# Designing a minibinder for a Roadblock/LAMTOR2 domain

The target is a Roadblock/LAMTOR2 domain-containing protein from Bacillariophycidae, a group of diatoms. Its binding site is a surface of β-strands bordered by loops and a helix. All structures and binding effects described here are computed estimates, and none has been tested by experiment.

Target sequence: MSTAHASGTIPTTVDNANLQELEDTVSRLASHKGVQSVMILNRAGDMLVSRQAGPEAAKFAKQLLETASAYLTSLSEDDEISFLQIRSKQHRELMIAPHEGYLLAVLKR

Starting minibinder, 84 residues: MSRRRRERIERAFRLLRALRATLAEQAREGASEESLEQQLDIVIAFLAALIGRDPEFRRRAARFRAEASRELRRLVRERDRRRQ

The two are predicted to dock like this:
Amino acid sequence: MSTAHASGTIPTTVDNANLQELEDTVSRLASHKGVQSVMILNRAGDMLVSRQAGPEAAKFAKQLLETASAYLTSLSEDDEISFLQIRSKQHRELMIAPHEGYLLAVLKR
Amino acid sequence: MSRRRRERIERAFRLLRALRATLAEQAREGASEESLEQQLDIVIAFLAALIGRDPEFRRRAARFRAEASRELRRLVRERDRRRQ
Repeated sequence: MSTAHASGTIPTTVDNANLQELEDTVSRLASHKGVQSVMILNRAGDMLVSRQAGPEAAKFAKQLLETASAYLTSLSEDDEISFLQIRSKQHRELMIAPHEGYLLAVLKR
Repeated sequence: MSRRRRERIERAFRLLRALRATLAEQAREGASEESLEQQLDIVIAFLAALIGRDPEFRRRAARFRAEASRELRRLVRERDRRRQ
């Protein structure tokens, strides 16, 4: 079952070594000053690794990216999001970076 | 195999260049040097994890980080000078 994903264009992102690298990365990112939560999702919205992030945050990040992407596509069919950032008056920042079938989401102050 | 790895690295730098453009806008809008450099480090670490341990990526990312940081600091200084 773990080898049933036939994603030939995403070559190395599903083995155990990559998962350990993702885990190490979120641990390091979570130690940055002001970072309150970190998560890496796949495009289906499954949380692969995280620190201080629950399923509601993952659902929100996925929905936000999908909604923003749909709007851009309505303006130009070939457009896509490279990076999404939201800042609040309370100095919170939500960063979302989609890449290669993965999505990084970081909440920081 | 080498071609596939090179293509993954090139796609990662496409994201990094887009990030640099976004960070430049943030610099003009008032973001601090610390915040800009932190965002740069966060995304580079993410990409490094996805690509794996690759000496070429690490070397190029370090060069990119230094160049981007220099540009961002310049923009912040120009912004601050204009505001008196």

The binder meets the site with two helices. Helix 1 runs past the target's Glu100, Phe83 and Arg87, while helix 2 stretches from the target's Lys108 to its His99 and Tyr102. Each round makes one replacement in the binder and compares the result with the incumbent, the best design so far.

## The two ends of the interface

Round 1 changes Leu50 to Asp, for a large predicted loss. On helix 2, the leucine rests against the target's His99 and Tyr102, whereas the aspartate variant has no reliably modeled binding arrangement. A carboxylate is costly to strip of water and probably makes a poor substitute for hydrocarbon against these rings. Leu50 stays.

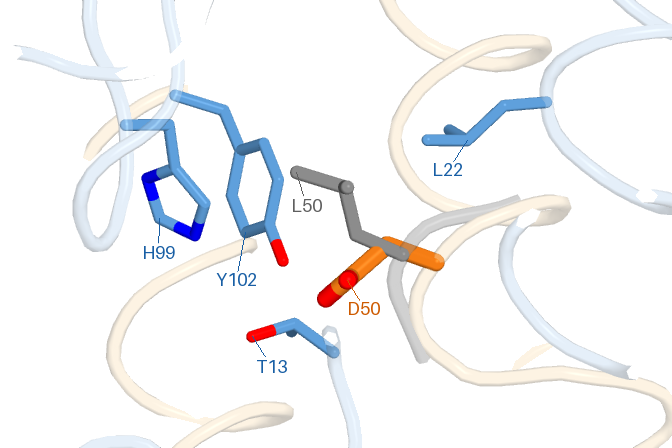
Leu50 to Asp, laid onto the earlier design's pose near target Leu22, His99 and Tyr102, with the old side chain gray, the new one orange and target residues blue. Here and below, any dashes link polar atoms that lie close in one sampled model; some don't hold up in repeat predictions, and the text doesn't count them.

In round 2, Gln26 to Asp leaves predicted binding about the same. This helix 1 glutamine hydrogen-bonds to the target's Gln85 and Arg87 and lies against the arginine. Aspartate trades those interactions for a salt bridge to Arg87, apparently an even exchange, and the incumbent stands.

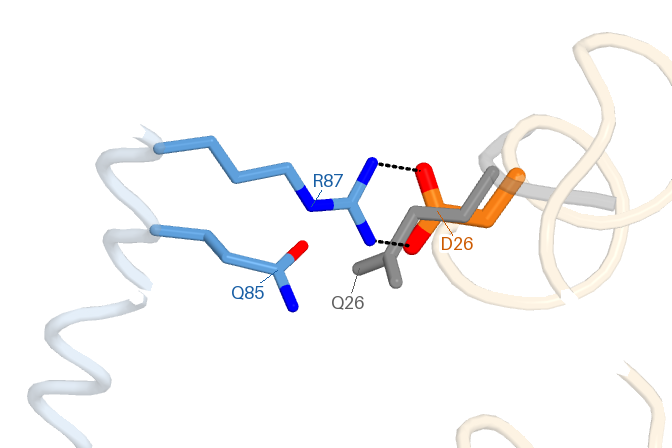
Gln26 to Asp beside target Gln85 and Arg87.

Round 3, Ser35 to Met, is predicted to diminish binding. The serine on helix 2 only grazes the target's Glu93 and Lys108. Methionine grazes just Glu93, and binder Gln26 stops packing against target Arg87. A long nonpolar side chain seems to gain nothing among these charges, so serine is kept.

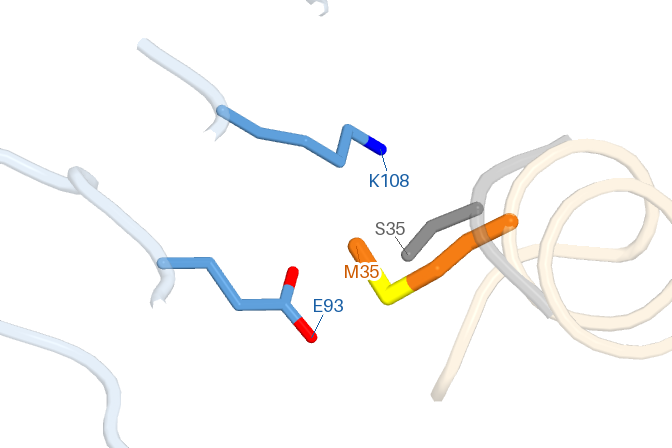
Ser35 to Met near target Glu93 and Lys108.

## Around the target's Gln85

Round 4 takes Gln39 to Thr and yields a predicted gain. From helix 2, glutamine hydrogen-bonds to target Gln85 and touches Met95. Threonine gives up that bond but sits against both Phe83 and Met95, while binder Gln38 loses contact with target His32. A compact side chain bearing a methyl group may fit this partly nonpolar spot better. The Thr39 design becomes the incumbent.

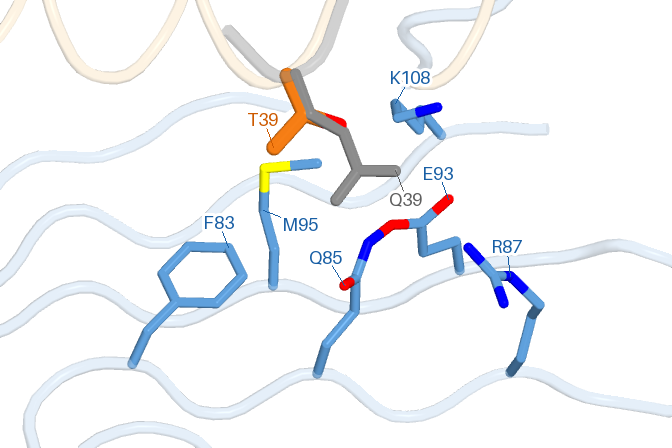
Gln39 to Thr among target Phe83, Gln85, Met95 and Lys108.

With Gln26 to Ser in round 5, predicted binding is essentially unchanged. Serine is too short to keep the hydrogen bonds to target Gln85 and Arg87. Elsewhere, binder Thr22 settles against target Phe83 and Gln85, Thr39 takes over from Gln38 in bonding to target Lys108, and Leu15 leaves target Ser82. These shifts may cancel out, and Gln26 remains.

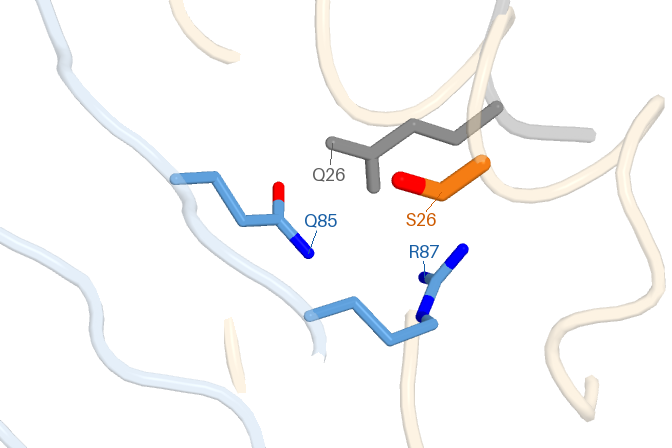
Gln26 to Ser facing target Gln85 and Arg87.

## Along helix 2

Round 6 changes Leu50 to Gln, and the variant is expected to be a far weaker binder. The leucine's contact with target His99 and Tyr102 again gives way to a complex that cannot be modeled with confidence. Since glutamine is neutral, charge alone cannot explain both results here, and the position probably needs a nonpolar side chain. The incumbent holds.

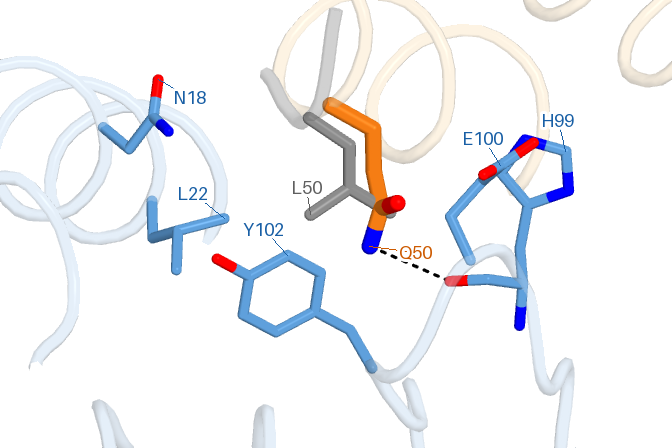
Leu50 to Gln near target Leu22, His99, Glu100 and Tyr102.

Phe46 to Tyr, in round 7, gives a poorer predicted binder. The phenylalanine nestles among target Ile40, Ala97, His99, Tyr102, Leu103 and Leu104. Tyrosine hydrogen-bonds to the backbone of Ala97, Tyr102 and Leu104, but no longer packs against Tyr102 or Leu103. The new bonds may not repay the cost of burying a hydroxyl and disturbing the fit, and Phe46 is retained.

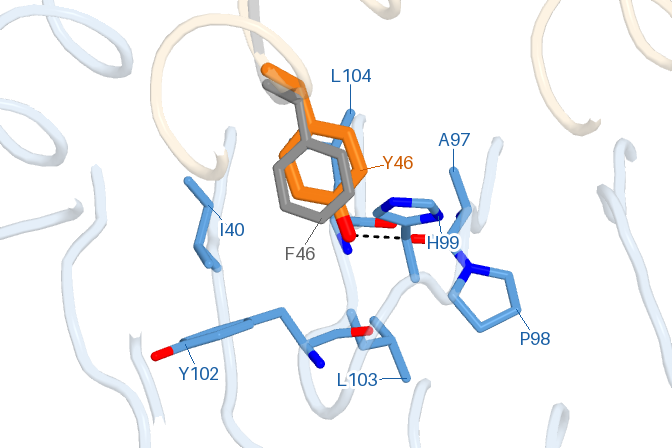
Phe46 to Tyr among target Ile40, Ala97, His99, Tyr102 and Leu104.

Round 8 tries Thr39 to Met, a predicted loss. Methionine keeps the contact with target Met95 and reaches Val106 and Lys108, but leaves Phe83, while binder Phe46 loses target Ala97. The longer chain may nudge the helix out of place, so added hydrophobicity is not enough. Threonine stays.

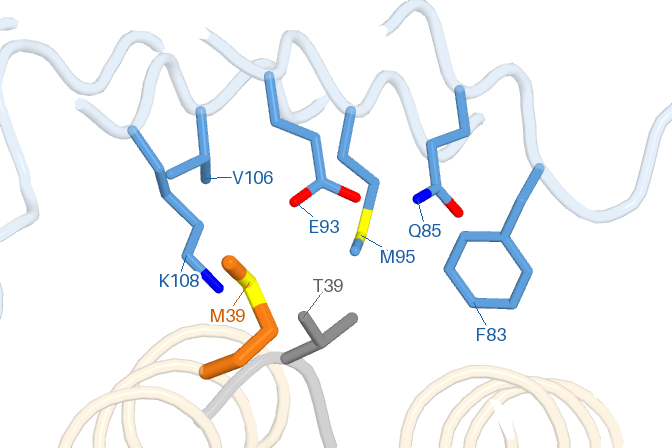
Thr39 to Met near target Phe83, Met95, Val106 and Lys108.

In round 9, Ile42 to Leu is expected to make a weaker binder. Both isomers touch the target's Leu29 and Val106, but with leucine, binder Thr39 loses its contact with target Phe83. The position of the side chain's branch may matter for seating the helix. Ile42 is kept.

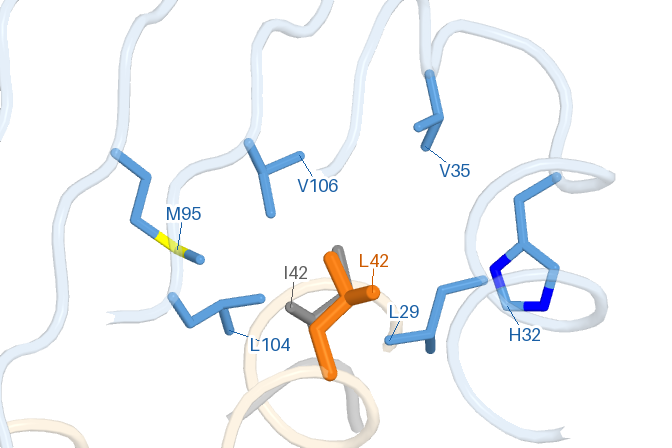
Ile42 to Leu beside target Leu29, Met95 and Val106.

Glu34 to Ala makes little predicted difference in round 10. The glutamate merely brushes target Lys33, and alanine has no lasting contact. The opposite charges apparently contribute little at this distance, and the incumbent is unchanged.

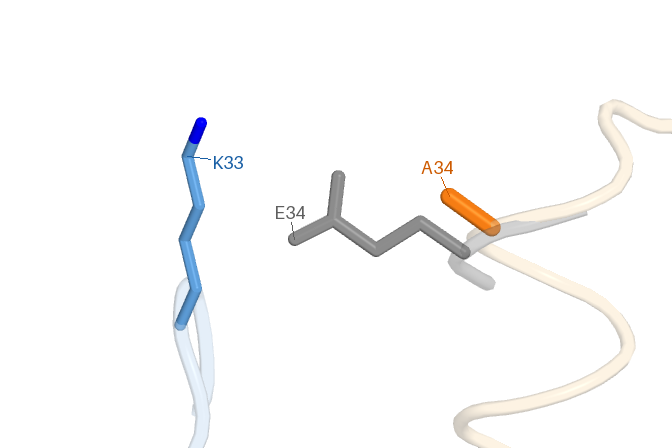
Glu34 to Ala near target Lys33.

## Helix 1 and the target's Phe83

Round 11, Leu19 to Ala, is predicted to boost binding. Either side chain touches target Phe83, but with alanine, binder Leu15 and Thr22 also reach that ring, and Leu15 gains target Ala97. Some contacts lapse: Leu15 with target Ser82, Phe46 with target Leu103, and the Gln26 hydrogen bond to target Gln85. Removing bulk plausibly lets helix 1 settle around Phe83. Ala19 joins Thr39 in the incumbent.

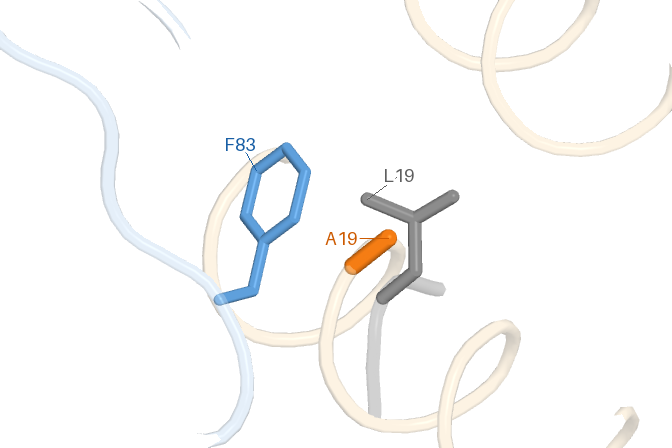
Leu19 to Ala against target Phe83.

Round 12 changes Leu15 to Ile and brings a large predicted loss. Leucine lies against target Phe83, Ala97 and His99, while the isoleucine variant yields no trustworthy pose. Isoleucine branches closer to the backbone, which may spoil the fit or the helix itself, though no contacts are available to confirm this. Leu15 remains.

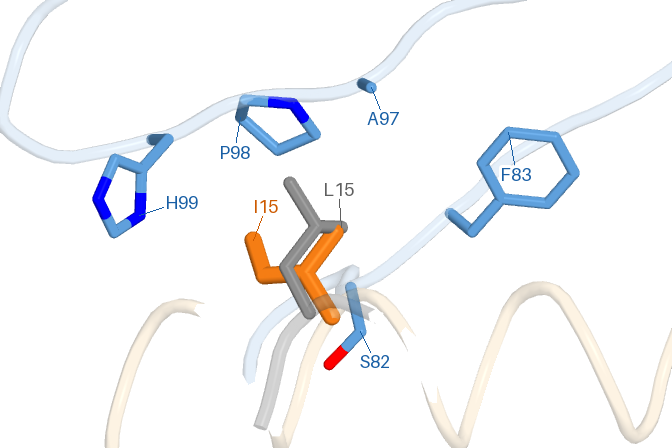
Leu15 to Ile near target Phe83, Ala97 and His99.

Thr22 to Val, in round 13, is neutral for predicted binding. These similarly shaped residues both lean on target Phe83, suggesting that the hydroxyl matters little. The incumbent keeps threonine.

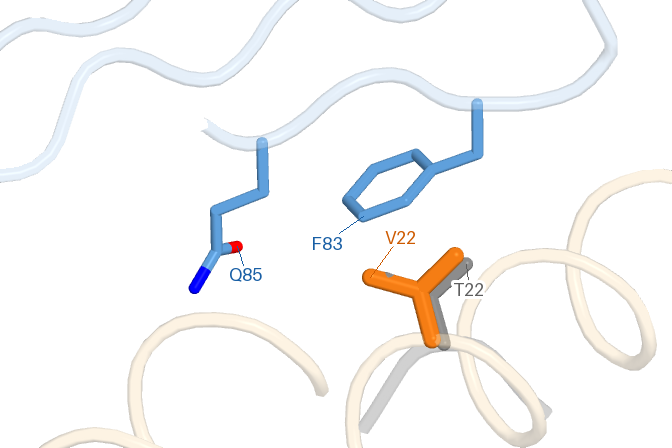
Thr22 to Val beside target Phe83 and Gln85.

## From the target's Lys108 to its His99

Round 14 takes Leu36 to Ala and produces a better predicted binder. Neither residue at this helix 2 position makes sustained contact with the target. Binder Gln26 regains its hydrogen bond to target Gln85, while Ile42, Val43 and Ala49 lose contact with target Met95, Phe83 and Thr25, respectively. These changes do not clearly explain the gain, which may arise within the binder itself. Ala36 is carried forward.

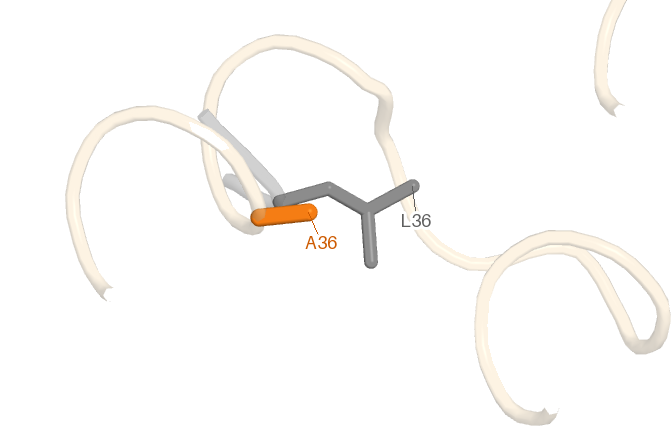
Leu36 to Ala, with no target residue close enough to be drawn.

In round 15, Thr39 to Gln restores the starting residue, at a predicted loss. Threonine now touches target Met95 and hydrogen-bonds to Lys108. Glutamine bonds instead to Gln85 and Glu93 and lies against Met95 and Lys108. However, binder Gln26 and Ala31 pull away from target Arg87, and the Ser35 backbone loses its bond to target Lys108. As with methionine, a longer side chain seems to unsettle its neighbors, and Thr39 stays.

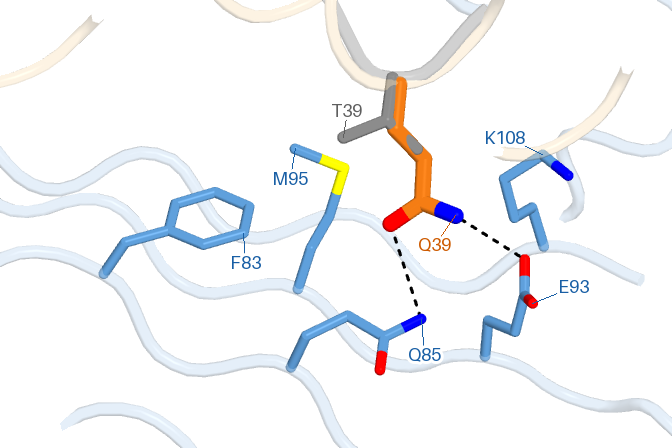
Thr39 to Gln among target Gln85, Glu93, Met95 and Lys108.

Round 16, Leu47 to Ser, is predicted to diminish binding. Leucine covers target His99, which serine scarcely reaches. Binder Ile42 and Leu50 pick up contacts with target Met95 and Glu100, but these apparently cannot make up for the missing nonpolar surface. Leu47 is retained.

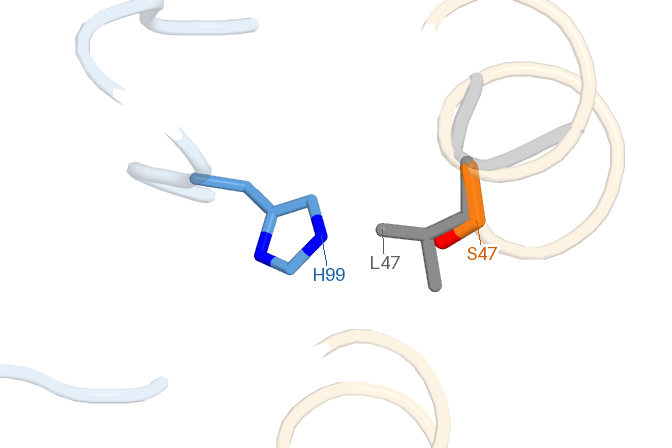
Leu47 to Ser next to target His99.

Round 17 revisits Gln26 to Ser, and this time the outcome is a predicted loss. Serine keeps the hydrogen bond to target Gln85 but not the packing against Arg87. Binder Glu29 forms a salt bridge with that arginine, yet Ala31 leaves it, and Ser35 and Gln38 lose their bonds to target Glu93 and Lys108, respectively. The replacement was neutral before Ala19 and Ala36 were introduced, so its effect appears to depend on its surroundings. Glutamine stays.

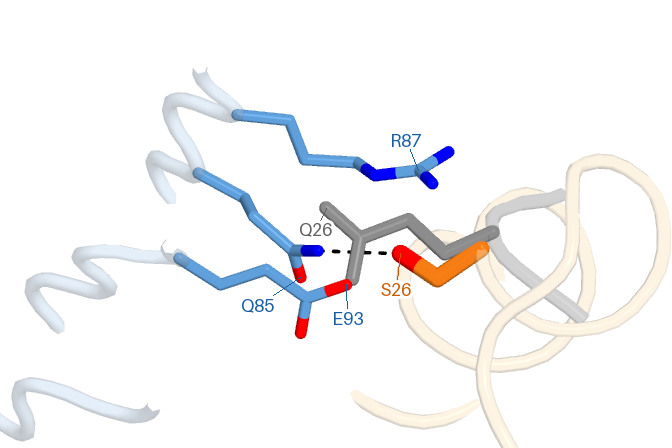
Gln26 to Ser near target Gln85, Arg87 and Glu93, with the old binder laid onto the new pose.

Leu47 to Asn, in round 18, gives a poorer predicted binder. Asparagine swaps packing on target His99 for a hydrogen bond to it, and binder Leu50 shifts from His99 to Glu100. Together with the serine result, this suggests that the histidine ring is better served by nonpolar cover than by a polar partner. The incumbent stands.

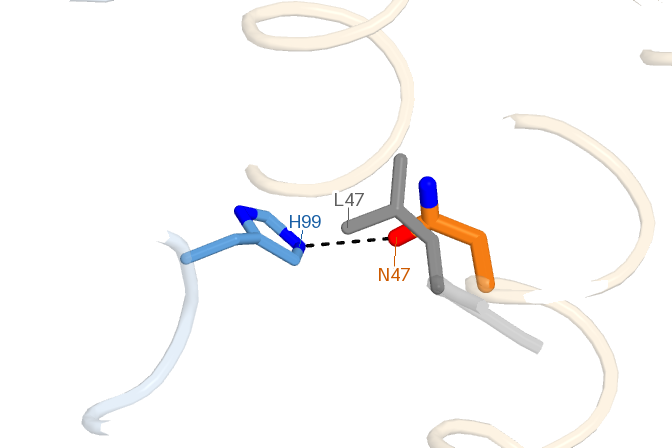
Leu47 to Asn next to target His99.

## The complete interface

The best design carries Gln39 to Thr, Leu19 to Ala and Leu36 to Ala. It has a confidently modeled interface and is expected to be a far stronger binder than the starting design.

Final sequence: MSRRRRERIERAFRLLRAARATLAEQAREGASEESAEQTLDIVIAFLAALIGRDPEFRRRAARFRAEASRELRRLVRERDRRRQ

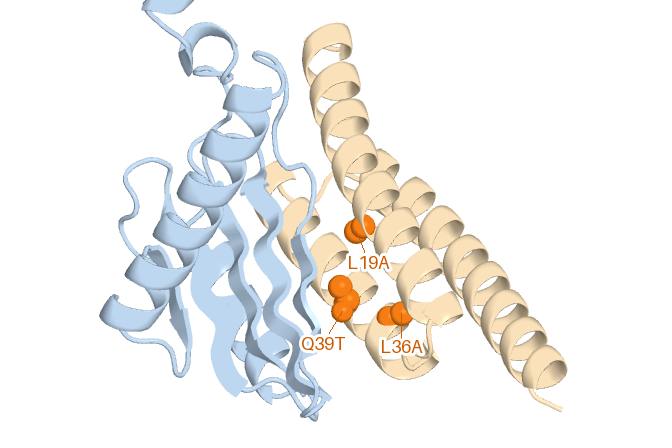
The final complex, with the target pale blue, the binder pale orange and the side chains that differ from the start as orange spheres.

## What the target asks of a binder

The predictions favor nonpolar side chains of particular shapes around the target's His99. On the binder, these are Leu15, which also meets target Phe83 and Ala97; Phe46, against target Ile40, Tyr102 and Leu104; and Leu47 and Leu50. Binder Ile42 extends this core to target Leu29 and Val106. Polar residues at 47 or 50 are disfavored, as are seemingly conservative changes to Ile at 15, Leu at 42 and Tyr at 46.

Beside that core, the models prefer compact binder residues: alanine at 19 against target Phe83, threonine rather than glutamine or methionine at 39 by target Met95, and alanine at 36, away from direct contact. Position 22 accepts threonine or valine, and 34 can do without its charge.

At the polar rim, the predictions favor keeping binder Gln26 by target Gln85 and Arg87, and serine rather than methionine at 35 by target Glu93 and Lys108. Binder Gln38 also bonds to target Lys108, and Arg11 and Arg53 form salt bridges with target Glu100 and Glu21, though none of these binder residues was varied. Across this surface, the models give little reason to trade a close nonpolar fit for extra hydrogen bonds.